Notes on a minibinder for shikimate kinase, one change at a time

The target is shikimate kinase from a member of the Chloroflexota.

Target sequence: MEKPVTHVPYHNLILTGYMGLGRTAVGRIIAARLGVECLDLDTEIQLREKISPEEVRKVYGEGRLRGLEDELCREFSLRRSTVIIVGGQTLLETGNRERLLNSGFLLVLTCALNEILRRLHASQGARFHDPKARAAVLYQVRRERQIHQLPDLSTLDTTQLSVEEVAAASIQFWYDRETVNWKLDNIPSEG

Starting binder sequence: MSKEEKERRIERYPEIILRQLDRLLRILLREPEEGPEIEIFWFKEGLRDVRRALREYREVLRE

This is the structural model for those sequences.
Amino acid sequence: MEKPVTHVPYHNLILTGYMGLGRTAVGRIIAARLGVECLDLDTEIQLREKISPEEVRKVYGEGRLRGLEDELCREFSLRRSTVIIVGGQTLLETGNRERLLNSGFLLVLTCALNEILRRLHASQGARFHDPKARAAVLYQVRRERQIHQLPDLSTLDTTQLSVEEVAAASIQFWYDRETVNWKLDNIPSEG
Amino acid sequence: MSKEEKERRIERYPEIILRQLDRLLRILLREPEEGPEIEIFWFKEGLRDVRRALREYREVLRE
């Protein structure tokens, strides 16, 4: 037999948190390397509504946005072997969180503030020197960090990692969690 | 649940269920040289998930 194709994890990988930029790229790299799909909740809302989730909230209200998030989390939680990108605010709703965590393993991507600012400066150039843009970043960081009120989070500090290194570490996390989960449920331990 | 939301779920859930059935077929079509117990385990997990998806679909239809 030739070398067999590497099995992908059965459960989903749920990526959340904030690293300044690159989270969607990380998810897409992981999916491409493993031959699985990548679904991003904000992207799906925008595809359905033709406007961003923030515009949905402003134009149609918080209730409409929460309904879309509930609908999509129900759909995403039925998938398997899929990279799911979702914001921390979505996961603060208990129903959304429970459905997604029943489908897979959560990894919170973190990054030191000074590195977030460096990444955004490198990407946006002179525009990033605007004090209003920097204040908006600080607001976004605080919003995304609210996820840490939840217990027992698995985190990956991306501060000193490239997008490719984050993807590789996330893949390792995904396989490691699937291995532990399978052993606890199905393989008797040996002394 | 709104009437519009119900209509979207009725349209979407069959697509999701078909994707999960395709996944089960891929498990069955894999070359079985490594541990049939592990293959059967993942097939059973997939069947359980399809049944869950069908149960949720039936709930949507009842609303």

Nothing here was measured in a laboratory: the structures are computed models, and each effect was called from a structure prediction model's own score for the interface.

1. The first mutant carried R19K, in the binder's first helix. In the parent sequence, R19 formed a salt bridge with the target's E37, while also lying close to another positive charge, the target's R79. Lysine keeps the charge but has a slimmer end group. The mutant scored above the parent sequence and became the new parent. K19 kept both the salt bridge and the positive neighbor, and the binder's Q20 now packed against R79 and R80 of the target. Since K19's own contacts were unchanged, they do not explain the gain.

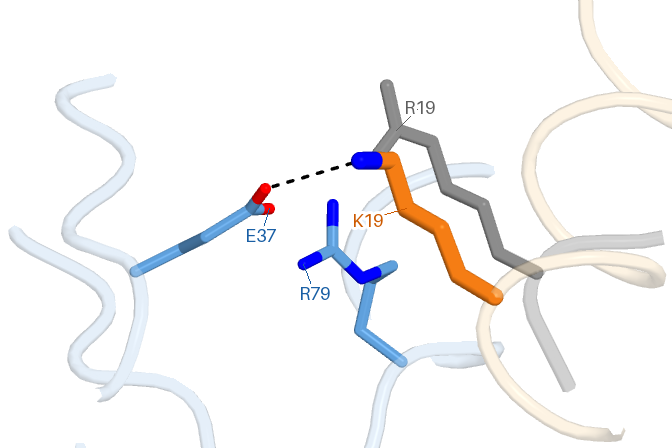
R19K in close-up, with the old side chain in gray, the new one in orange and the target's E37 and R79 in blue. Each close-up shows one of several predicted models, with close polar atoms joined by dashes; the text follows the consensus of the predictions, so the two can differ.

2. Next came E45D, in the second helix. E45 lay against the target's Y10, and its backbone hydrogen-bonded to the same residue. The change keeps the negative charge and shortens the side chain by one carbon. Predicted binding was reduced, so the parent sequence stayed as it was. The model no longer placed the binder with confidence, leaving no new contacts to read. A likely reason is that aspartate is too short to cover Y10 as glutamate did.

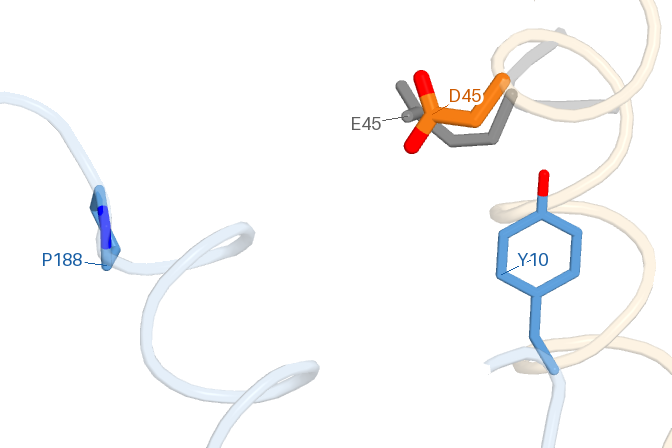
E45D in close-up, with the target's Y10 and P188.

3. Y13M replaced an aromatic residue of helix 1 with a flexible, unbranched one. Y13 had packed on L78, a leucine on a target helix. The mutant is expected to be a stronger binder than its parent, and M13 was carried forward. Methionine still packed on L78, although Q20 lost its packing on R79 and the backbone of the binder's G46 gained no lasting place, losing its hydrogen bond to Y10. One plausible reading is that a greasy, adaptable side chain suits L78 better than a ring with a polar hydroxyl.

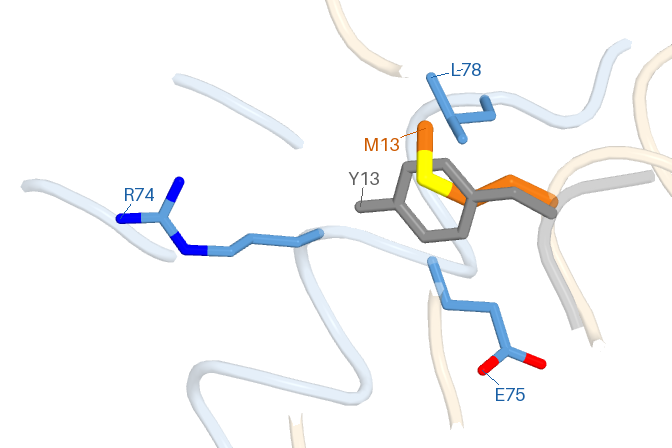
Y13M in close-up, with the target's R74, E75 and L78.

4. R23K was tried further along helix 1, where R23 packed on the target's S81 and hydrogen-bonded to it. The positive charge stays, but the end group is smaller. Predicted affinity was essentially unchanged, and the change was not kept. K23 traded the bond to S81 for one to the backbone of R80, and it now sat near the positive charge of R79. A lost contact and a gained one may roughly have cancelled out.

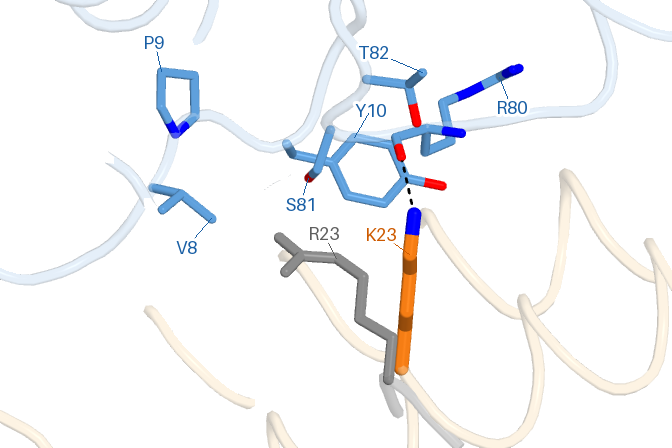
R23K in close-up, with the target's V8, P9, Y10, R80, S81 and T82.

5. R9E reversed a charge near the start of helix 1. In the parent sequence, R9 was close to the target's R74, a pairing of like charges that might seem to invite an acid. The change is predicted to be very harmful, and R9 remained. The model found no dependable position for the mutant. The nearby acids D70 and E71 offer a possible reason: a glutamate here adds negative charge beside them, whatever it might offer R74.

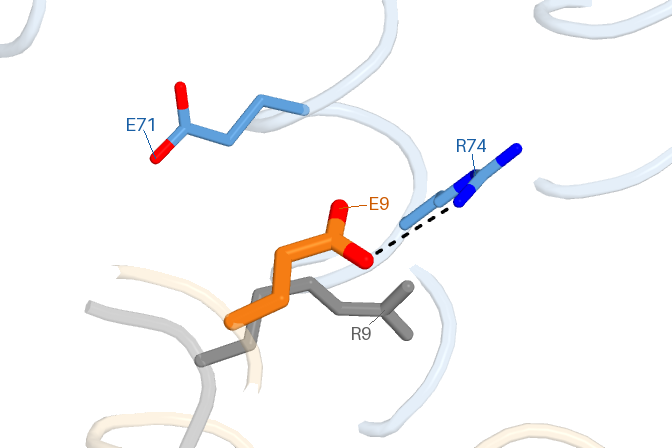
R9E in close-up, with the target's E71 and R74.

6. A53T added a little bulk and a hydroxyl to helix 2, at a residue that only grazed the target's L78. The mutant scored below its parent and was dropped. T53 touched L78 no more than alanine had, but its surroundings shifted. M13 lost its packing on L78, I16 lost R79, and the backbone bond to Y10 passed from E45 to G46. K19 gained packing on R79, and R23 a bond to the backbone of V8. The larger side chain may have disturbed its neighbors at L78.

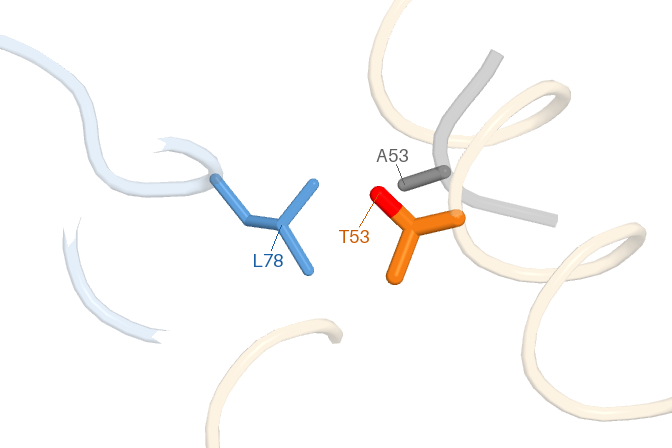
A53T in close-up, with the target's L78.

7. F41Y put a hydroxyl on an aromatic ring in helix 2. F41 had packed on W182, a tryptophan in a target helix. Predicted binding was unchanged, near enough, and F41 stayed. Y41 still packed on W182 and also hydrogen-bonded to D185. Elsewhere, R23 bonded to the backbone of R80 and W42 reached P4. These extra contacts brought no predicted benefit, a reminder that counting bonds is not the same as ranking binders.

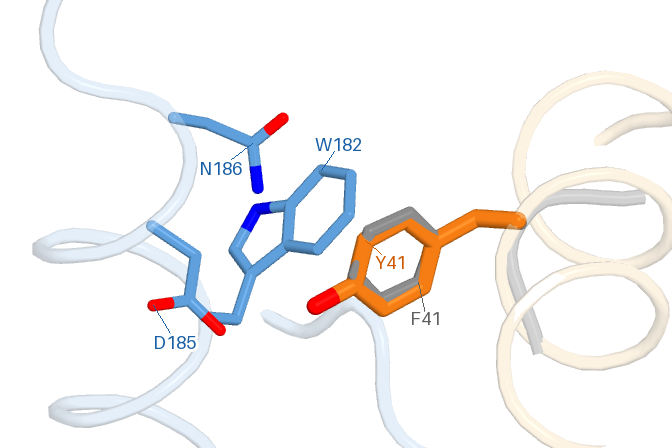
F41Y in close-up, with the target's W182, D185 and N186.

8. I16M exchanged one hydrophobic residue for another in the middle of helix 1. I16 packed on E75, L78 and R79 of the target. The mutant is expected to be a far weaker binder, so isoleucine was retained. No trustworthy placement emerged from the model. Both side chains are greasy, so hydrophobicity alone is not the issue; the compact, branched shape of isoleucine probably fits this spot better than a long, flexible chain.

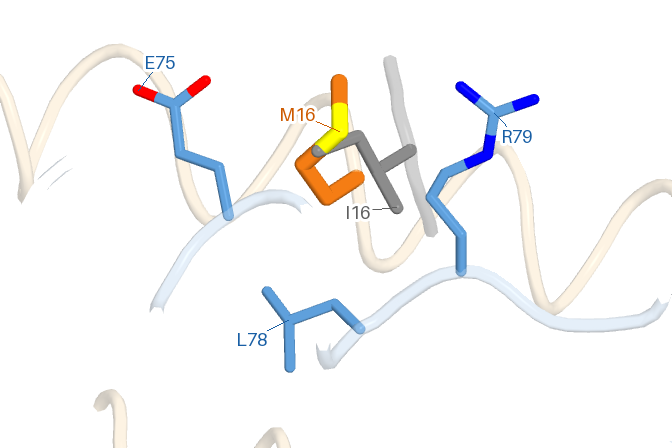
I16M in close-up, with the target's E75, L78 and R79.

9. D49E lengthened an acid in helix 2 by one carbon. D49 hydrogen-bonded to the target's Y10 and formed a salt bridge with R80. Predicted affinity fell steeply, and the parent sequence did not change. The mutant's position against the target was left uncertain. Since the charge was conserved, the length of the side chain probably matters here.

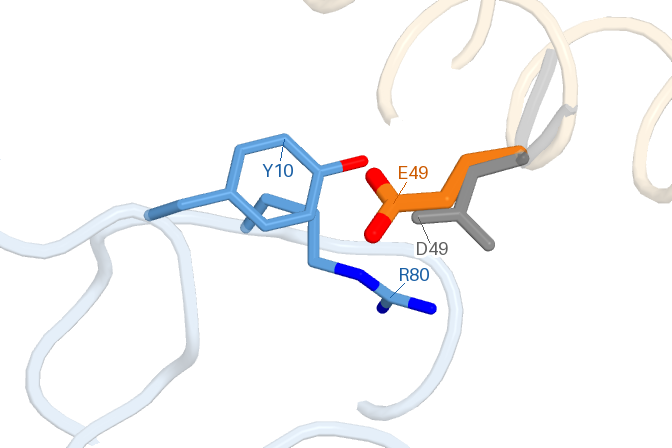
D49E laid onto the earlier design's pose, with the target's Y10 and R80.

10. D49F tested the same position with a large aromatic residue, which can neither carry the charge nor make the old side chain's polar contacts. This mutant, too, scored far below its parent, and D49 was kept. Again the model could not settle on a pose. The loss of a negative partner for R80 is a likely contributor.

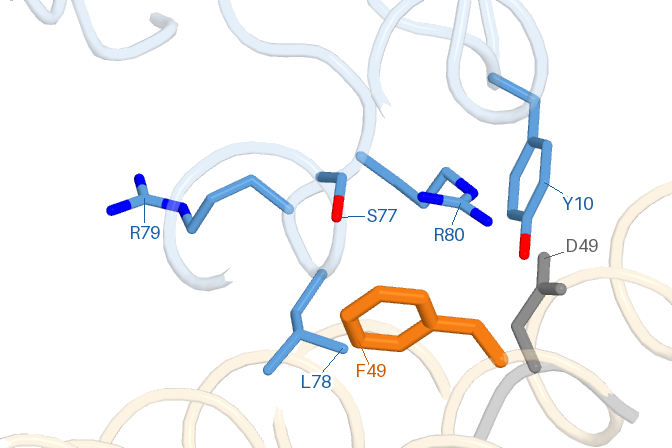
D49F laid onto the earlier design's pose, with the target's Y10, S77, L78, R79 and R80.

11. F41Q returned to the residue packed on W182, this time replacing the ring with a smaller, polar amide. Predicted binding improved, and Q41 entered the parent sequence. It still packed on W182. Around it, Q20 gained a hydrogen bond to Y10, and R23 gained packing on R80 and a bond to that residue's backbone; W42 lost W182, and E45 lost its backbone bond to Y10. An aromatic ring seems unnecessary at this site, but the mixed contacts do not show why glutamine did better than tyrosine.

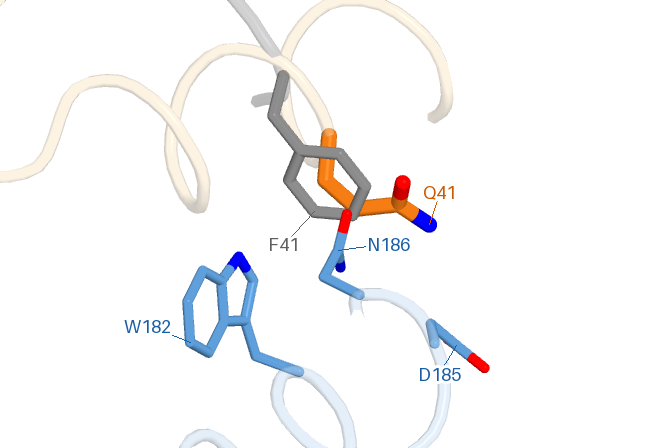
F41Q in close-up, with the target's W182, D185 and N186.

12. R8K made the same kind of swap as the first mutant, but near the start of helix 1. R8 formed a salt bridge with the target's E71 and lay close to the positive R48. Here the change is predicted to be severely harmful, and it was rejected. The modeled interface was no longer reliable. Lysine has the same charge, so the broader end group of arginine may be what counts beside E71.

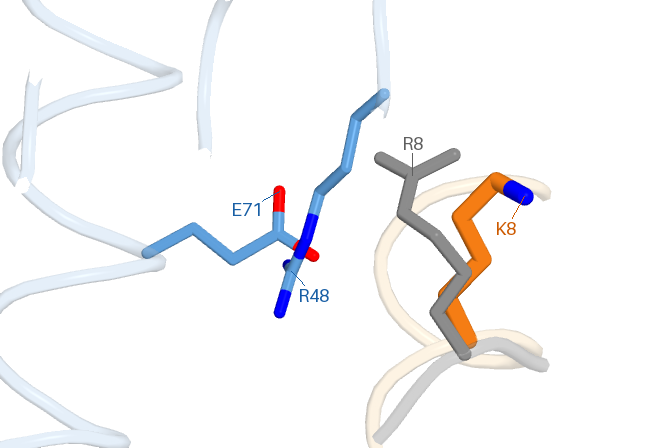
R8K in close-up, with the target's R48 and E71.

13. D49E was tried again, now in the parent sequence carrying Q41. D49 still held its hydrogen bond to Y10 and its salt bridge with R80. The mutant is once more expected to be a much weaker binder, and aspartate stayed. As before, the binder had no well-defined placement. The change at position 41 had not made room for the longer acid, which supports the earlier inference about length.

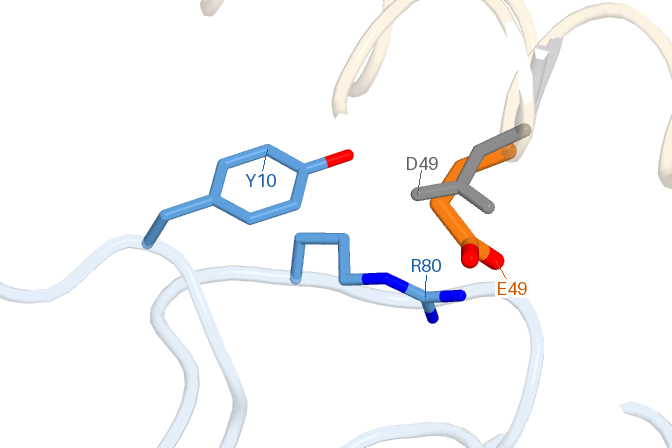
D49E, tried in the later parent sequence and laid onto the earlier design's pose, with the target's Y10 and R80.

14. I16R put a long, charged side chain where I16 packed on E75, L78 and R79. An acid and a base both lie within reach, so the outcome is not obvious in advance. Predicted affinity dropped drastically, and the isoleucine was kept. The model gave no firm interface. A charge is probably costly against L78 and near R79, even with E75 close by.

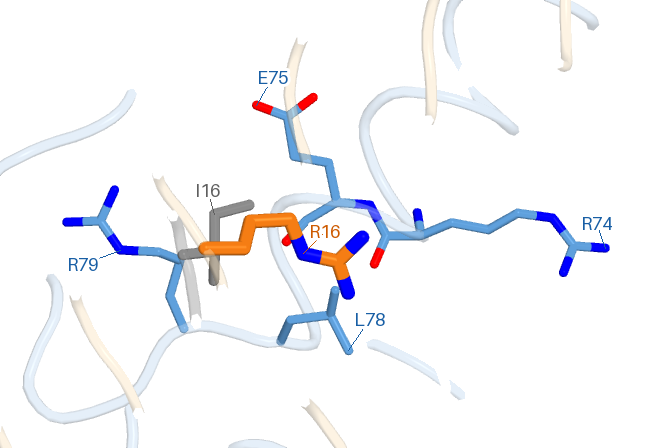
I16R laid onto the earlier design's pose, with the target's R74, E75, L78 and R79.

15. W42E removed the large aromatic residue of helix 2, which packed on the target's H7, P9, Y10 and E178. The mutant scored far below the parent sequence, which kept W42. Its pose could not be pinned down. Glutamate cannot replace the broad nonpolar surface of tryptophan, and it would bring a negative charge toward E178.

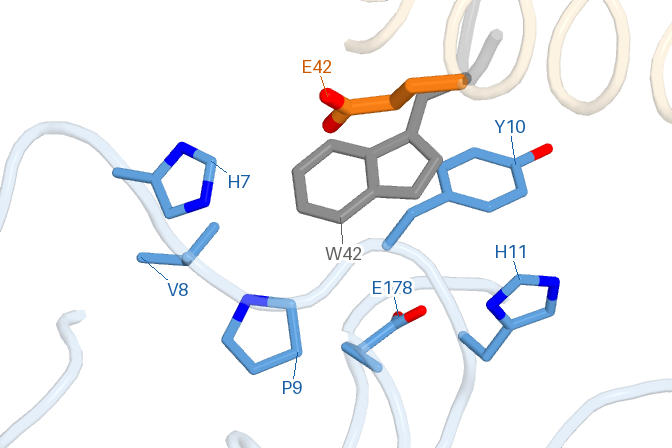
W42E laid onto the earlier design's pose, with the target's H7, V8, P9, Y10, H11 and E178.

16. Q20M took a polar residue of helix 1 and made it hydrophobic. Q20 hydrogen-bonded to Y10 and packed on R80. Predicted binding was reduced, and glutamine remained. M20 made only slight contact with L78, while M13 lost its packing there. R23 moved its backbone-directed bond from R80 to V8 and no longer packed on R80; K19 gained R79. Losing the polar side chain's link to Y10 is a reasonable explanation.

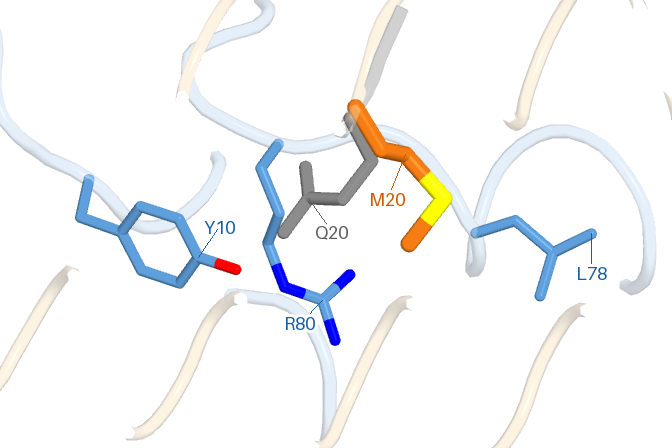
Q20M in close-up, with the target's Y10, L78 and R80.

17. R23L replaced a charged residue with a greasy one. R23 packed on Y10, R80 and S81, and hydrogen-bonded to S81 and to the backbone of R80. The change is predicted to be helpful, and L23 was carried forward. Leucine kept all three packing contacts without the bonds. Q20 exchanged its bond to Y10 for one to the backbone of R80 and packed on R79, as did K19. Removing a positive charge from the neighborhood of R79 and R80 may have helped, which also fits the lack of gain from lysine.

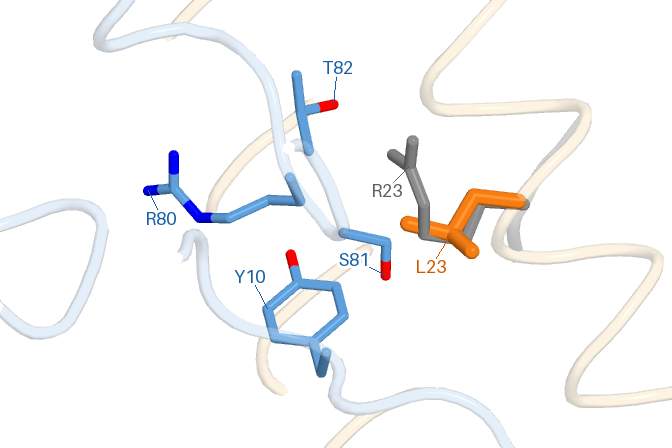
R23L in close-up, with the target's Y10, R80, S81 and T82.

18. P32L altered the loop between the helices, at a residue with no steady contact with the target. Predicted binding was nonetheless greatly reduced, and proline stayed. No confident arrangement was recovered. Contacts cannot explain this result; perhaps the loop depends on the stiffness of proline to hold the helices in place.

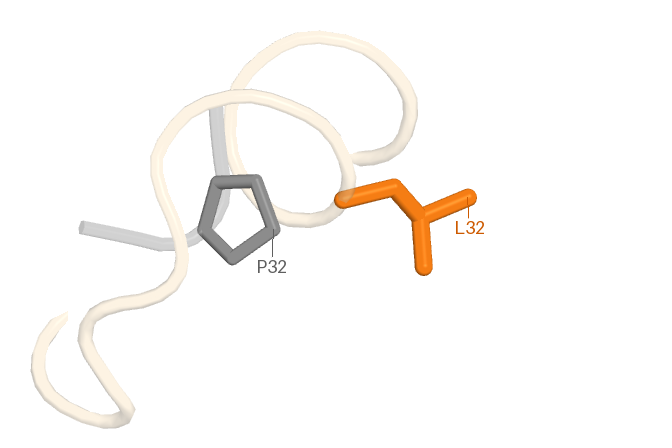
P32L laid onto the earlier design's pose, with no target residue close enough to be drawn.

The best design overall is therefore the parent sequence left after R23L. It combines R19K + Y13M + F41Q + R23L and scores far above the starting binder.

Final binder sequence: MSKEEKERRIERMPEIILKQLDLLLRILLREPEEGPEIEIQWFKEGLRDVRRALREYREVLRE

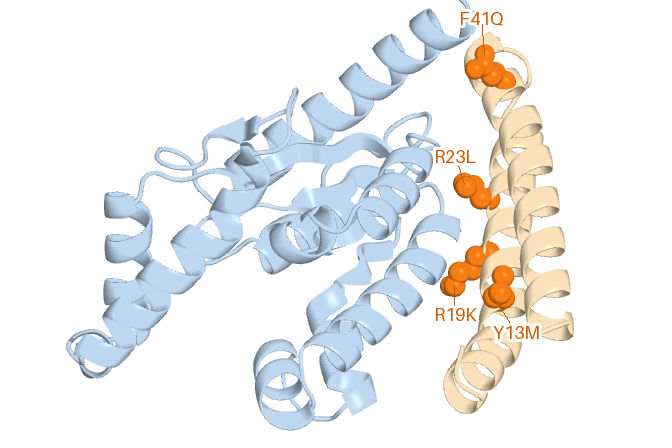
The whole final complex, with the target in pale blue, the binder in pale orange and the side chains that differ from the start as orange spheres.

What does this target want from a binder? The predictions favor a first helix with arginine at 8, beside the target's E71, and at 9, near its acidic patch; neither lysine at 8 nor glutamate at 9 was tolerated. Further along, they favor isoleucine at 16 over both methionine and arginine, and methionine over tyrosine at 13, against L78. Lysine at 19 can serve E37, so the preference for arginine is local, not general. Glutamine at 20 is favored over methionine, and leucine at 23 over arginine or lysine, by the target's loop at R80 and S81.

On the second helix, tryptophan at 42 should be kept as a broad aromatic surface for P9 and Y10. Aspartate at 49 suits Y10 and R80, whereas glutamate and phenylalanine both failed in the predictions. Glutamate at 45 is preferred to aspartate near Y10, and glutamine at 41 to either aromatic residue tried beside W182. Alanine at 53 is better left small. Changes to avoid include altering the length of a well-placed acid, putting charge at position 16 and replacing the loop's proline at 32 with leucine merely because it touches nothing.